# Nanobody design against a bacterial Rieske (2Fe-2S) protein

A loop leucine, directly after an aspartate, marked the site on this target, a bacterial Rieske (2Fe-2S) protein. The pair offered the nanobody binder a hydrophobic side chain and a negative charge side by side. All structures and binding outcomes described here were computed, and none was measured. Residues are numbered sequentially along each chain, not by an antibody scheme.

Target sequence: MANGWARVAASGELPEGGRLALTIDGQRILLLRREGAPYAIENDCPHLGCTFTRGAFEGYALTCPCHDWTFDIRTGAFDLAPEIALRTYPCREQQGALWLLLPERKEHPHG

Starting nanobody: QVQLVETGGGLVQAGGSLRLSCAASGNISNIYTMGWFRQAPGKQRELVAAITVRGNPLYADSVKGRFTISRDNTKGSVYLQMNSLKPEDTAVYYCAARARGAPPSYLLYWGRGTQVTVSS

Backbone model:
Amino acid sequence: MANGWARVAASGELPEGGRLALTIDGQRILLLRREGAPYAIENDCPHLGCTFTRGAFEGYALTCPCHDWTFDIRTGAFDLAPEIALRTYPCREQQGALWLLLPERKEHPHG
Amino acid sequence: QVQLVETGGGLVQAGGSLRLSCAASGNISNIYTMGWFRQAPGKQRELVAAITVRGNPLYADSVKGRFTISRDNTKGSVYLQMNSLKPEDTAVYYCAARARGAPPSYLLYWGRGTQVTVSS
């Protein structure tokens, strides 16, 4: 896998319509699968910080369970206000594994 | 489909109040989030307030404490009570609604807009 990519799960851990919660470098991330493709988003609703683990997931719409804010998992955008968005992460599937492209800042930065 | 019609705009002195109304018609049972946007001359359209189907509101920082959004899901209506108006609130106000559509899209509907002018 290319530079900056990390293996985060086996493909079988994320079935169609499923989700998988991860914590990486203190960041809560949610993996989701729709139409065969994996997606990765910030697992914190910007309203009050609820996770999406128990939220409704229909099509590409992910709804916060606390106050029913709904986001598009492809872009992270809130329903009416795309400037209010969840962080998204590049996610790839190769050879039975799921990979995330982690932020440029490494856990052990130089200086 | 869904059509949105705004009413309630007009001219008002600074410090005054207006109430905007937006009526939805058509397939209103498919509507999720409704909201209000505004566009002042020379500026980009911006969100003013949004309200979820369960009535949970969101406000732009510039209007918090002065504006109140509400909705009536039975009528398919959304309202914006605008108090303590300032000249910088002058804009065309647009009703917007997000509704279910054929996957993978959400459909976004816009009203025609209503002018709000706040004089000093």

In the starting model, target Leu80 lay against binder Thr33 in CDR1 and Phe37 in the framework, while target Asp79 formed hydrogen bonds with binder Thr33 and Arg98. In CDR2, binder Thr52, Arg54 and Asn56 gathered around target Asp68. Each variant was made from the best design so far, called the parent sequence, and compared with it.

(1) The Pro57Thr variant, set against the parent sequence, was a weaker predicted binder. This CDR2 proline had no steady contact with the target, yet the variant could not be placed on the site with confidence. The contacts did not explain the loss, although proline restricts the backbone and may have helped shape the loop.

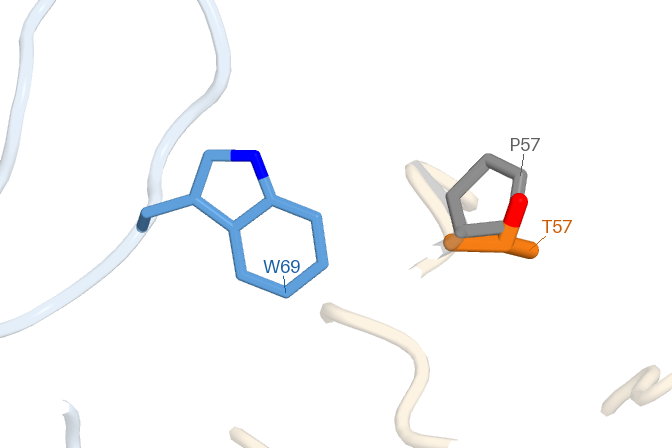
Pro57Thr is shown near target Trp69, with the old side chain gray, the new one orange and the target residue blue. Each close-up shows one of several predicted models, with close polar atoms joined by dashes; the text follows the consensus of the predictions, so the two can differ.

(2) Carrying Val53Asp/Arg100Lys/Pro104Gly, the binder formed a weaker predicted interaction than the parent sequence did. In CDR2, Val53 had grazed target Asp68. In CDR3, Arg100 had made a salt bridge with target Glu58, and Pro104 had rested on target Tyr60. No reliable complex emerged for the variant. A new carboxylate near Asp68 may have been repelled, but the three effects could not be separated.

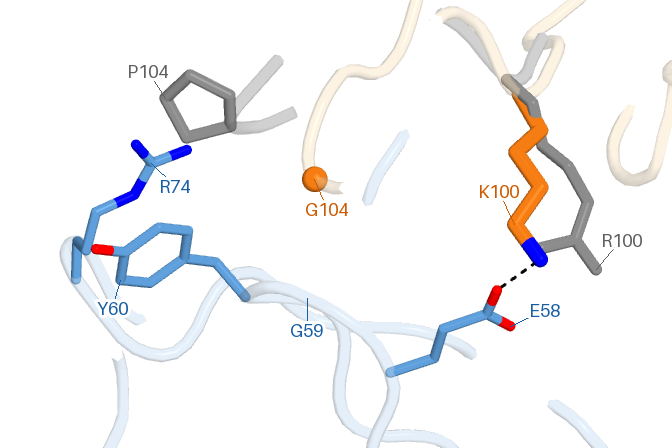
Pro104Gly and Arg100Lys are shown with target Glu58, Gly59, Tyr60 and Arg74.

(3) With Tyr106Val in place, the binder was predicted to underperform the parent sequence. The CDR3 tyrosine had lain against Ala61 and Thr70 in the target's strands. Valine was probably too short to span that surface, though the variant's placement was too uncertain to show this.

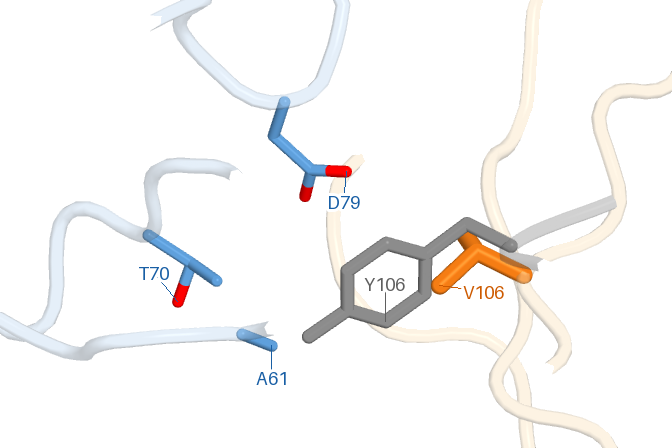
Tyr106Val is shown with target Ala61, Thr70 and Asp79.

(4) The Ala97Asp variant was a weaker binder than the parent sequence in the predictions. Ala97, at the base of CDR3, had made only glancing contact with target Leu80, and the variant had no well-defined binding mode. Burying a charge beside a leucine is costly, which was a plausible cause.

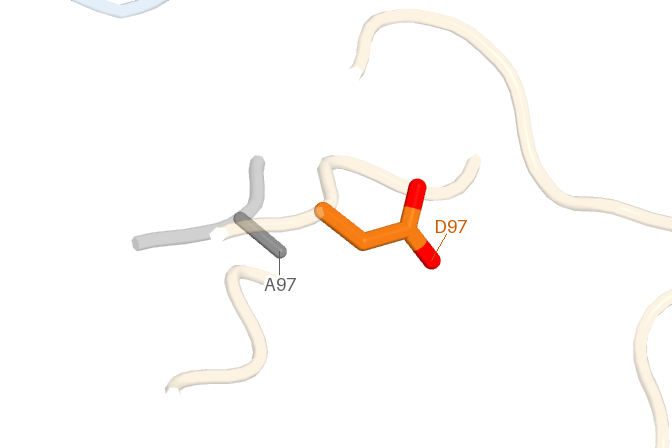
Ala97Asp is shown with no target residue close enough to be drawn.

(5) Carrying Tyr32Asp/Gly35Thr/Leu58Gly, the binder formed a weaker computed interaction than the parent sequence and could not be positioned reliably. In CDR1, Tyr32 had brushed target Glu58 and Asp79, and Gly35 had brushed target Leu80. Leu58 in CDR2 had packed against target Trp69 and Ile84. Removing that hydrophobic side chain, adding an acid near two others or crowding Leu80 could each have contributed.

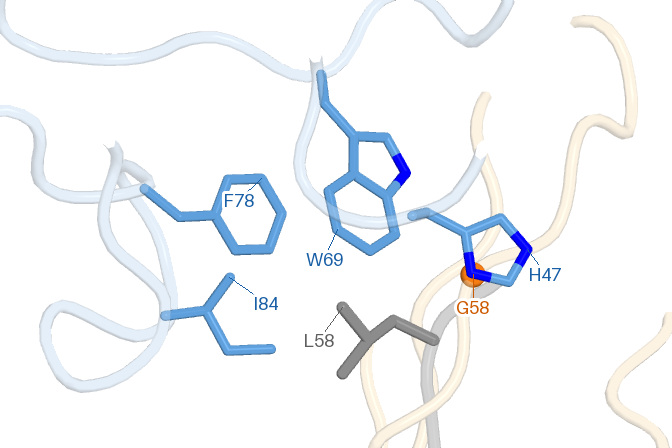
Leu58Gly is shown with target His47, Trp69, Phe78 and Ile84.

(6) With Leu58Met in place, the binder roughly matched the parent sequence in predicted binding. Methionine kept the contacts with target Trp69 and Ile84 and also reached Phe78. The patch apparently accepted another flexible hydrophobic side chain, but the extra contact brought no clear benefit, and Leu58 stayed.

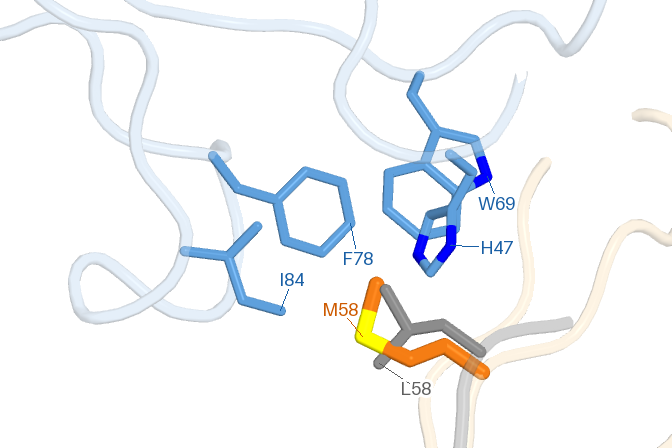
Leu58Met is shown with target His47, Trp69, Phe78 and Ile84.

(7) The Tyr106Arg variant, set against the parent sequence, was a stronger predicted binder. Arginine gave up the tyrosine's contact with target Thr70, kept the one with Ala61 and added a salt bridge to Asp79. Its long stem and positive tip seemed to suit a spot where a small nonpolar residue adjoined an acid. Elsewhere, binder Ala50 settled against target Phe78. This variant became the parent sequence.

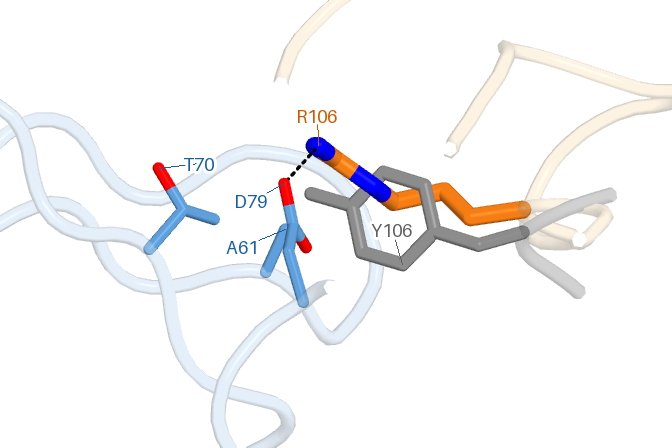
Tyr106Arg is shown with target Ala61, Thr70 and Asp79.

(8) Carrying Thr52Ile, the binder formed a far weaker predicted interaction than the parent sequence did. Thr52 in CDR2 had hydrogen-bonded to target Asp68 and nestled against both Asp68 and Trp69. The variant gave no trustworthy arrangement on the target. Isoleucine is branched like threonine but is larger and has no hydroxyl, so the lost hydrogen bond or the added bulk was the likely cause.

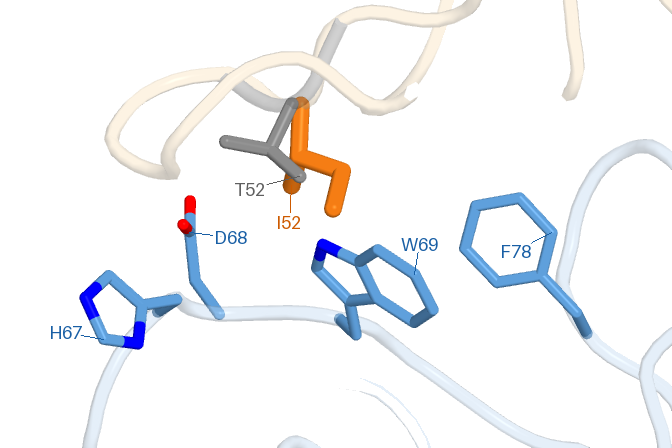
Thr52Ile is laid onto the earlier design's pose, beside target His67, Asp68, Trp69 and Phe78.

(9) With Arg54Lys/Arg98Val/Pro104Gly in place, the binder was predicted to outperform the parent sequence. Lys54 kept the packing and the backbone hydrogen bond to target Asp68, but lost arginine's salt bridge there and its bond to the backbone of target Cys66. Val98 in CDR3 stayed against target Asp79 and traded a hydrogen bond to its backbone for nonpolar contact with Leu80. Gly104 only skimmed target Gly59 and Tyr60, where proline had packed, along with Arg74. Binder Arg100 gained a hydrogen bond to target Thr70, while binder Arg106 left Ala61. Better coverage of Leu80 was a possible reason for the gain, but no mutation was isolated. All three were carried forward.

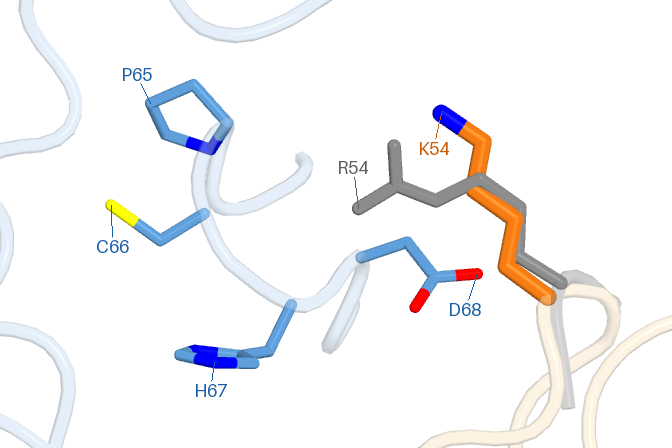
Arg54Lys is shown with target Pro65, Cys66, His67 and Asp68.

(10) The Thr52Lys variant was a far weaker predicted binder than the parent sequence, with no dependable fit to the site. A positive charge might seem a good partner for target Asp68, but threonine had already bonded to it at close range while touching Trp69. There was probably too little room for lysine.

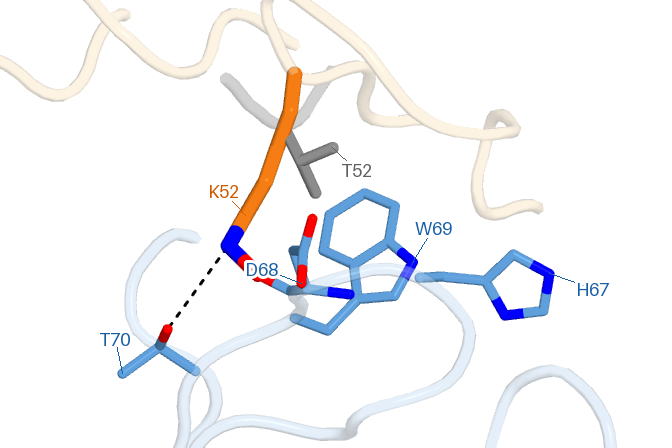
Thr52Lys is shown with target His67, Asp68, Trp69 and Thr70.

(11) Carrying Pro57Ile/Leu58Ile/Gly104Ser, the binder formed a far weaker modelled interaction than the parent sequence did. Ile57, like proline, only grazed target His47 and Trp69. Ile58 held target Trp69 but lost Ile84, and Ser104 lost glycine's faint contacts. Binder Arg100 gained a hydrogen bond to target Thr63. Poorer hydrophobic packing and an altered CDR2 backbone may both have mattered, though these modest contact changes did not fully explain so large a drop.

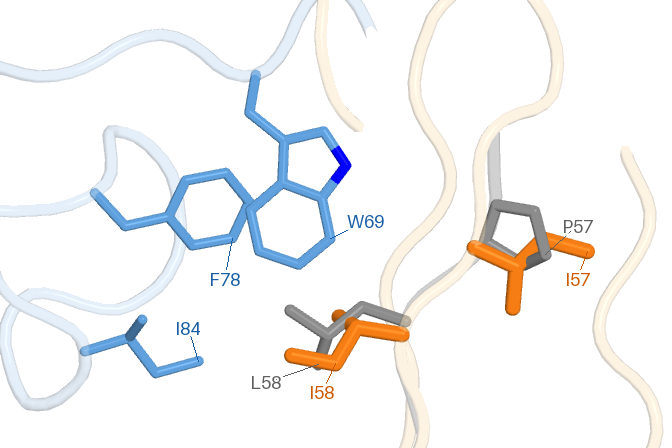
Leu58Ile and Pro57Ile are shown with target Trp69, Phe78 and Ile84.

(12) With Val98Phe in place, the binder fell far below the parent sequence in predicted binding. Phenylalanine still touched target Asp79 but lost valine's contact with Leu80, and binder Lys54 lost its backbone hydrogen bond to target Asp68. That change in a different loop suggested that the ring was too bulky and had shifted the binder on the site.

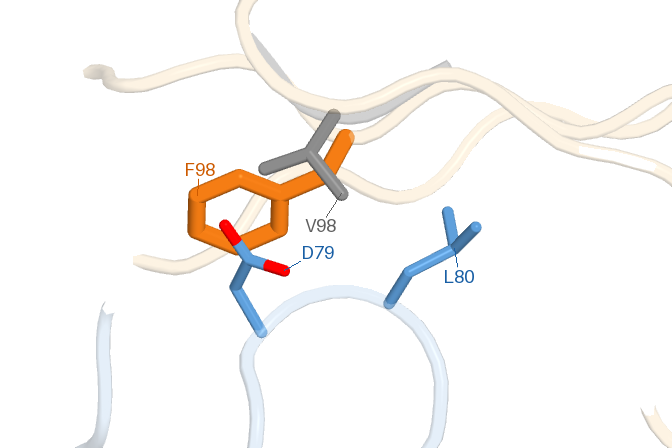
Val98Phe is shown with target Asp79 and Leu80.

(13) The Gly104Pro variant, set against the parent sequence, was predicted to be an about equivalent binder. The restored proline just brushed target Gly59, and glycine's contacts had been similarly faint. This reversion suggested that the gain in variant 9 came from position 54, position 98 or both. Gly104 was kept.

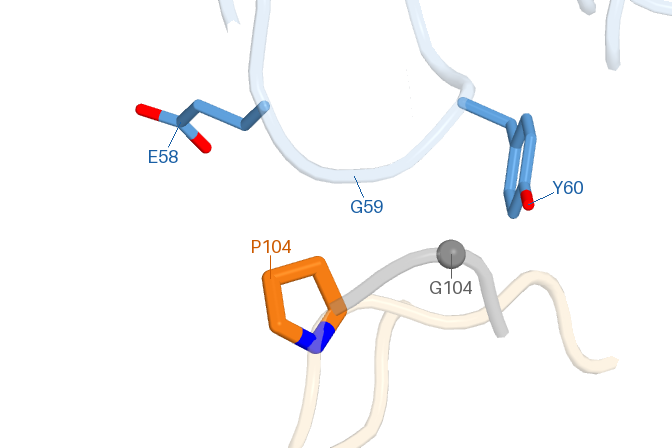
Gly104Pro is shown with target Glu58, Gly59 and Tyr60.

(14) Carrying Ala50Lys/Leu58Tyr/Arg106Tyr, the binder formed a far weaker computed interaction than the parent sequence, and its placement was uncertain. In CDR2, Ala50 had sat against target Phe78, and Leu58 against Trp69 and Ile84. In the parent model, Arg106 had touched target Asp79 and bonded to its backbone. Charge and bulk at the hydrophobic patch probably hurt, as may the reversal of variant 7, but their shares were unknown.

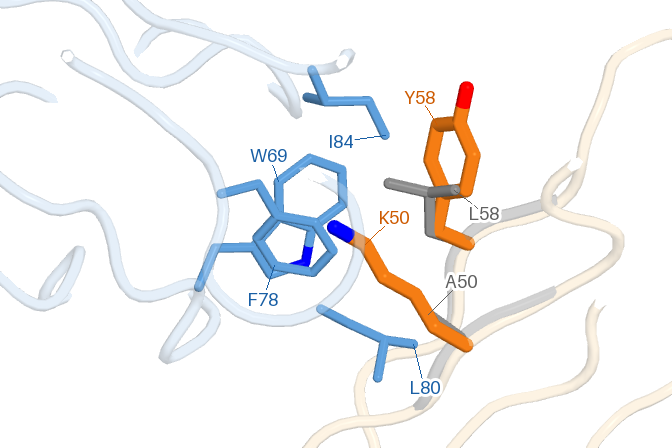
Ala50Lys and Leu58Tyr are laid onto the earlier design's pose, beside target Trp69, Phe78, Leu80 and Ile84.

(15) With Lys54Arg/Val98Trp/Pro103Asn in place, the binder was predicted to underperform the parent sequence by a wide margin, and no credible complex was obtained. Arginine at 54 had been accommodated beside target Asp68 earlier, and Pro103 in CDR3 had hardly touched target Gly59. Tryptophan in valine's place against target Asp79 and Leu80 was therefore the main suspect, in line with Val98Phe, although it was not tested alone.

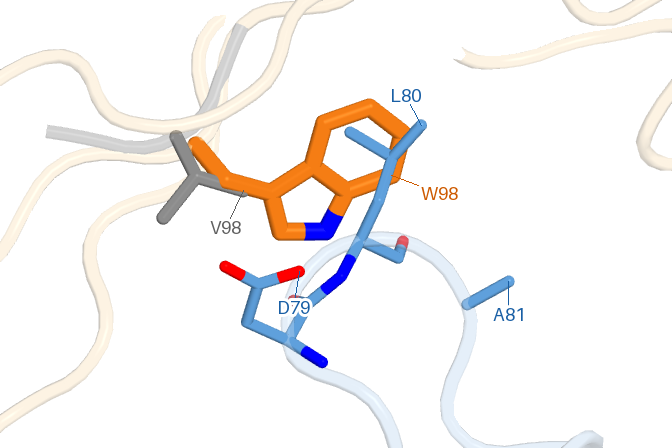
Val98Trp is laid onto the earlier design's pose, beside target Asp79, Leu80 and Ala81.

(16) The Leu108Arg variant was a stronger predicted binder than the parent sequence. Leu108, late in CDR3, had scarcely reached target Leu80. Arginine lay against both Leu80 and Pro82 and hydrogen-bonded to the Leu80 backbone, so its advantage seemed to come from reach and hydrogen bonding, with no salt bridge involved. Binder Arg100 lost its bond to target Thr70. This variant became the parent sequence.

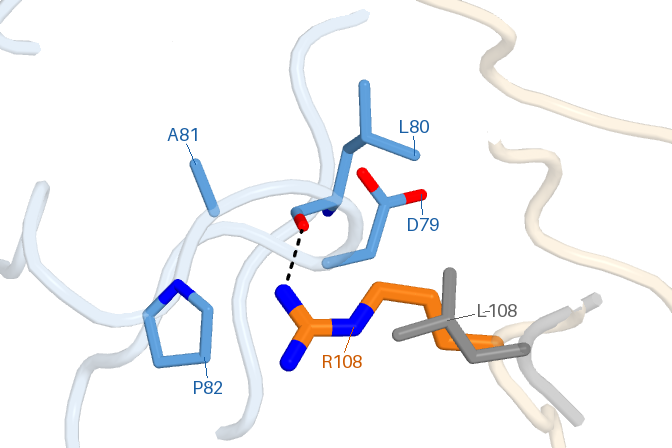
Leu108Arg is shown with target Asp79, Leu80, Ala81 and Pro82.

(17) Carrying Pro103Gly, the binder formed a predicted interaction that about matched that of the parent sequence. Neither residue made lasting contact with the target, and the added flexibility in this part of CDR3 appeared to matter little. Pro103 was retained.

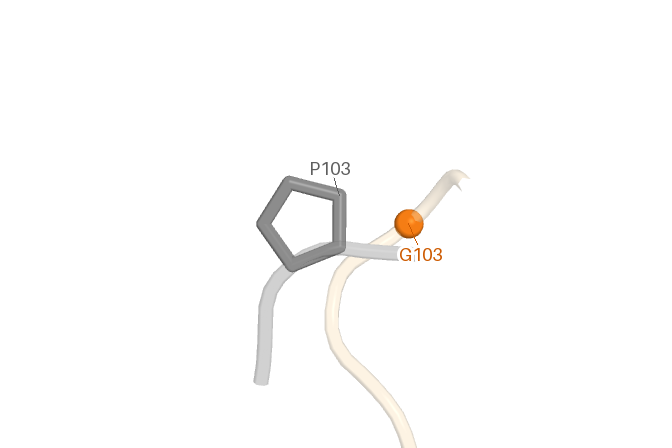
Pro103Gly is shown with no target residue near enough to be drawn.

(18) With Thr52Tyr in place, the binder was predicted to perform far worse than the parent sequence and had no convincing position on the target. Tyrosine has a hydroxyl, but carries it at the far end of a large ring. Like isoleucine and lysine, it probably could not reproduce threonine's compact fit against target Asp68 and Trp69.

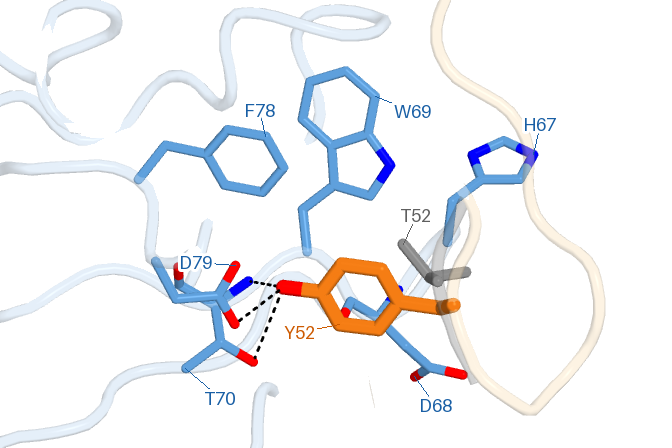
Thr52Tyr is shown with target His67, Asp68, Trp69, Thr70, Phe78 and Asp79.

The best design overall was variant 16, which carried Arg54Lys/Arg98Val/Pro104Gly/Tyr106Arg/Leu108Arg. Its predicted binding was far better than that of the starting nanobody, and its interface was modelled with moderate confidence.

Final nanobody: QVQLVETGGGLVQAGGSLRLSCAASGNISNIYTMGWFRQAPGKQRELVAAITVKGNPLYADSVKGRFTISRDNTKGSVYLQMNSLKPEDTAVYYCAAVARGAPGSRLRYWGRGTQVTVSS

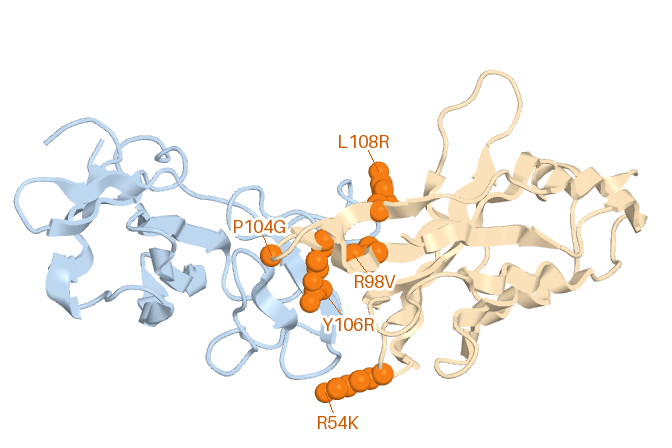
The final complex is shown with the target pale blue, the binder pale orange and the side chains that differ from the start as orange spheres.

The predictions favored a binder that surrounded target Asp79 and Leu80 with both polar and nonpolar contacts. The best-supported choices were arginine at binder position 106, pairing with Asp79, and arginine at 108, bonding to the Leu80 backbone and covering Pro82. Compact valine suited position 98. Binder Thr33, Phe37 and Leu47 completed the contacts with this target loop, though they were never varied.

Around target Asp68, the predictions favored a small hydrogen-bonding threonine at binder position 52, supported by Asn56 and by lysine or arginine at 54. The target's hydrophobic patch of Trp69, Phe78 and Ile84 was best met by leucine or methionine at 58, with a small alanine at 50. Positions 103 and 104 accepted either proline or glycine. The predictions argued against larger side chains at 52, aromatic rings at 98, an acid at 97, valine at 106 and the replacement of Pro57.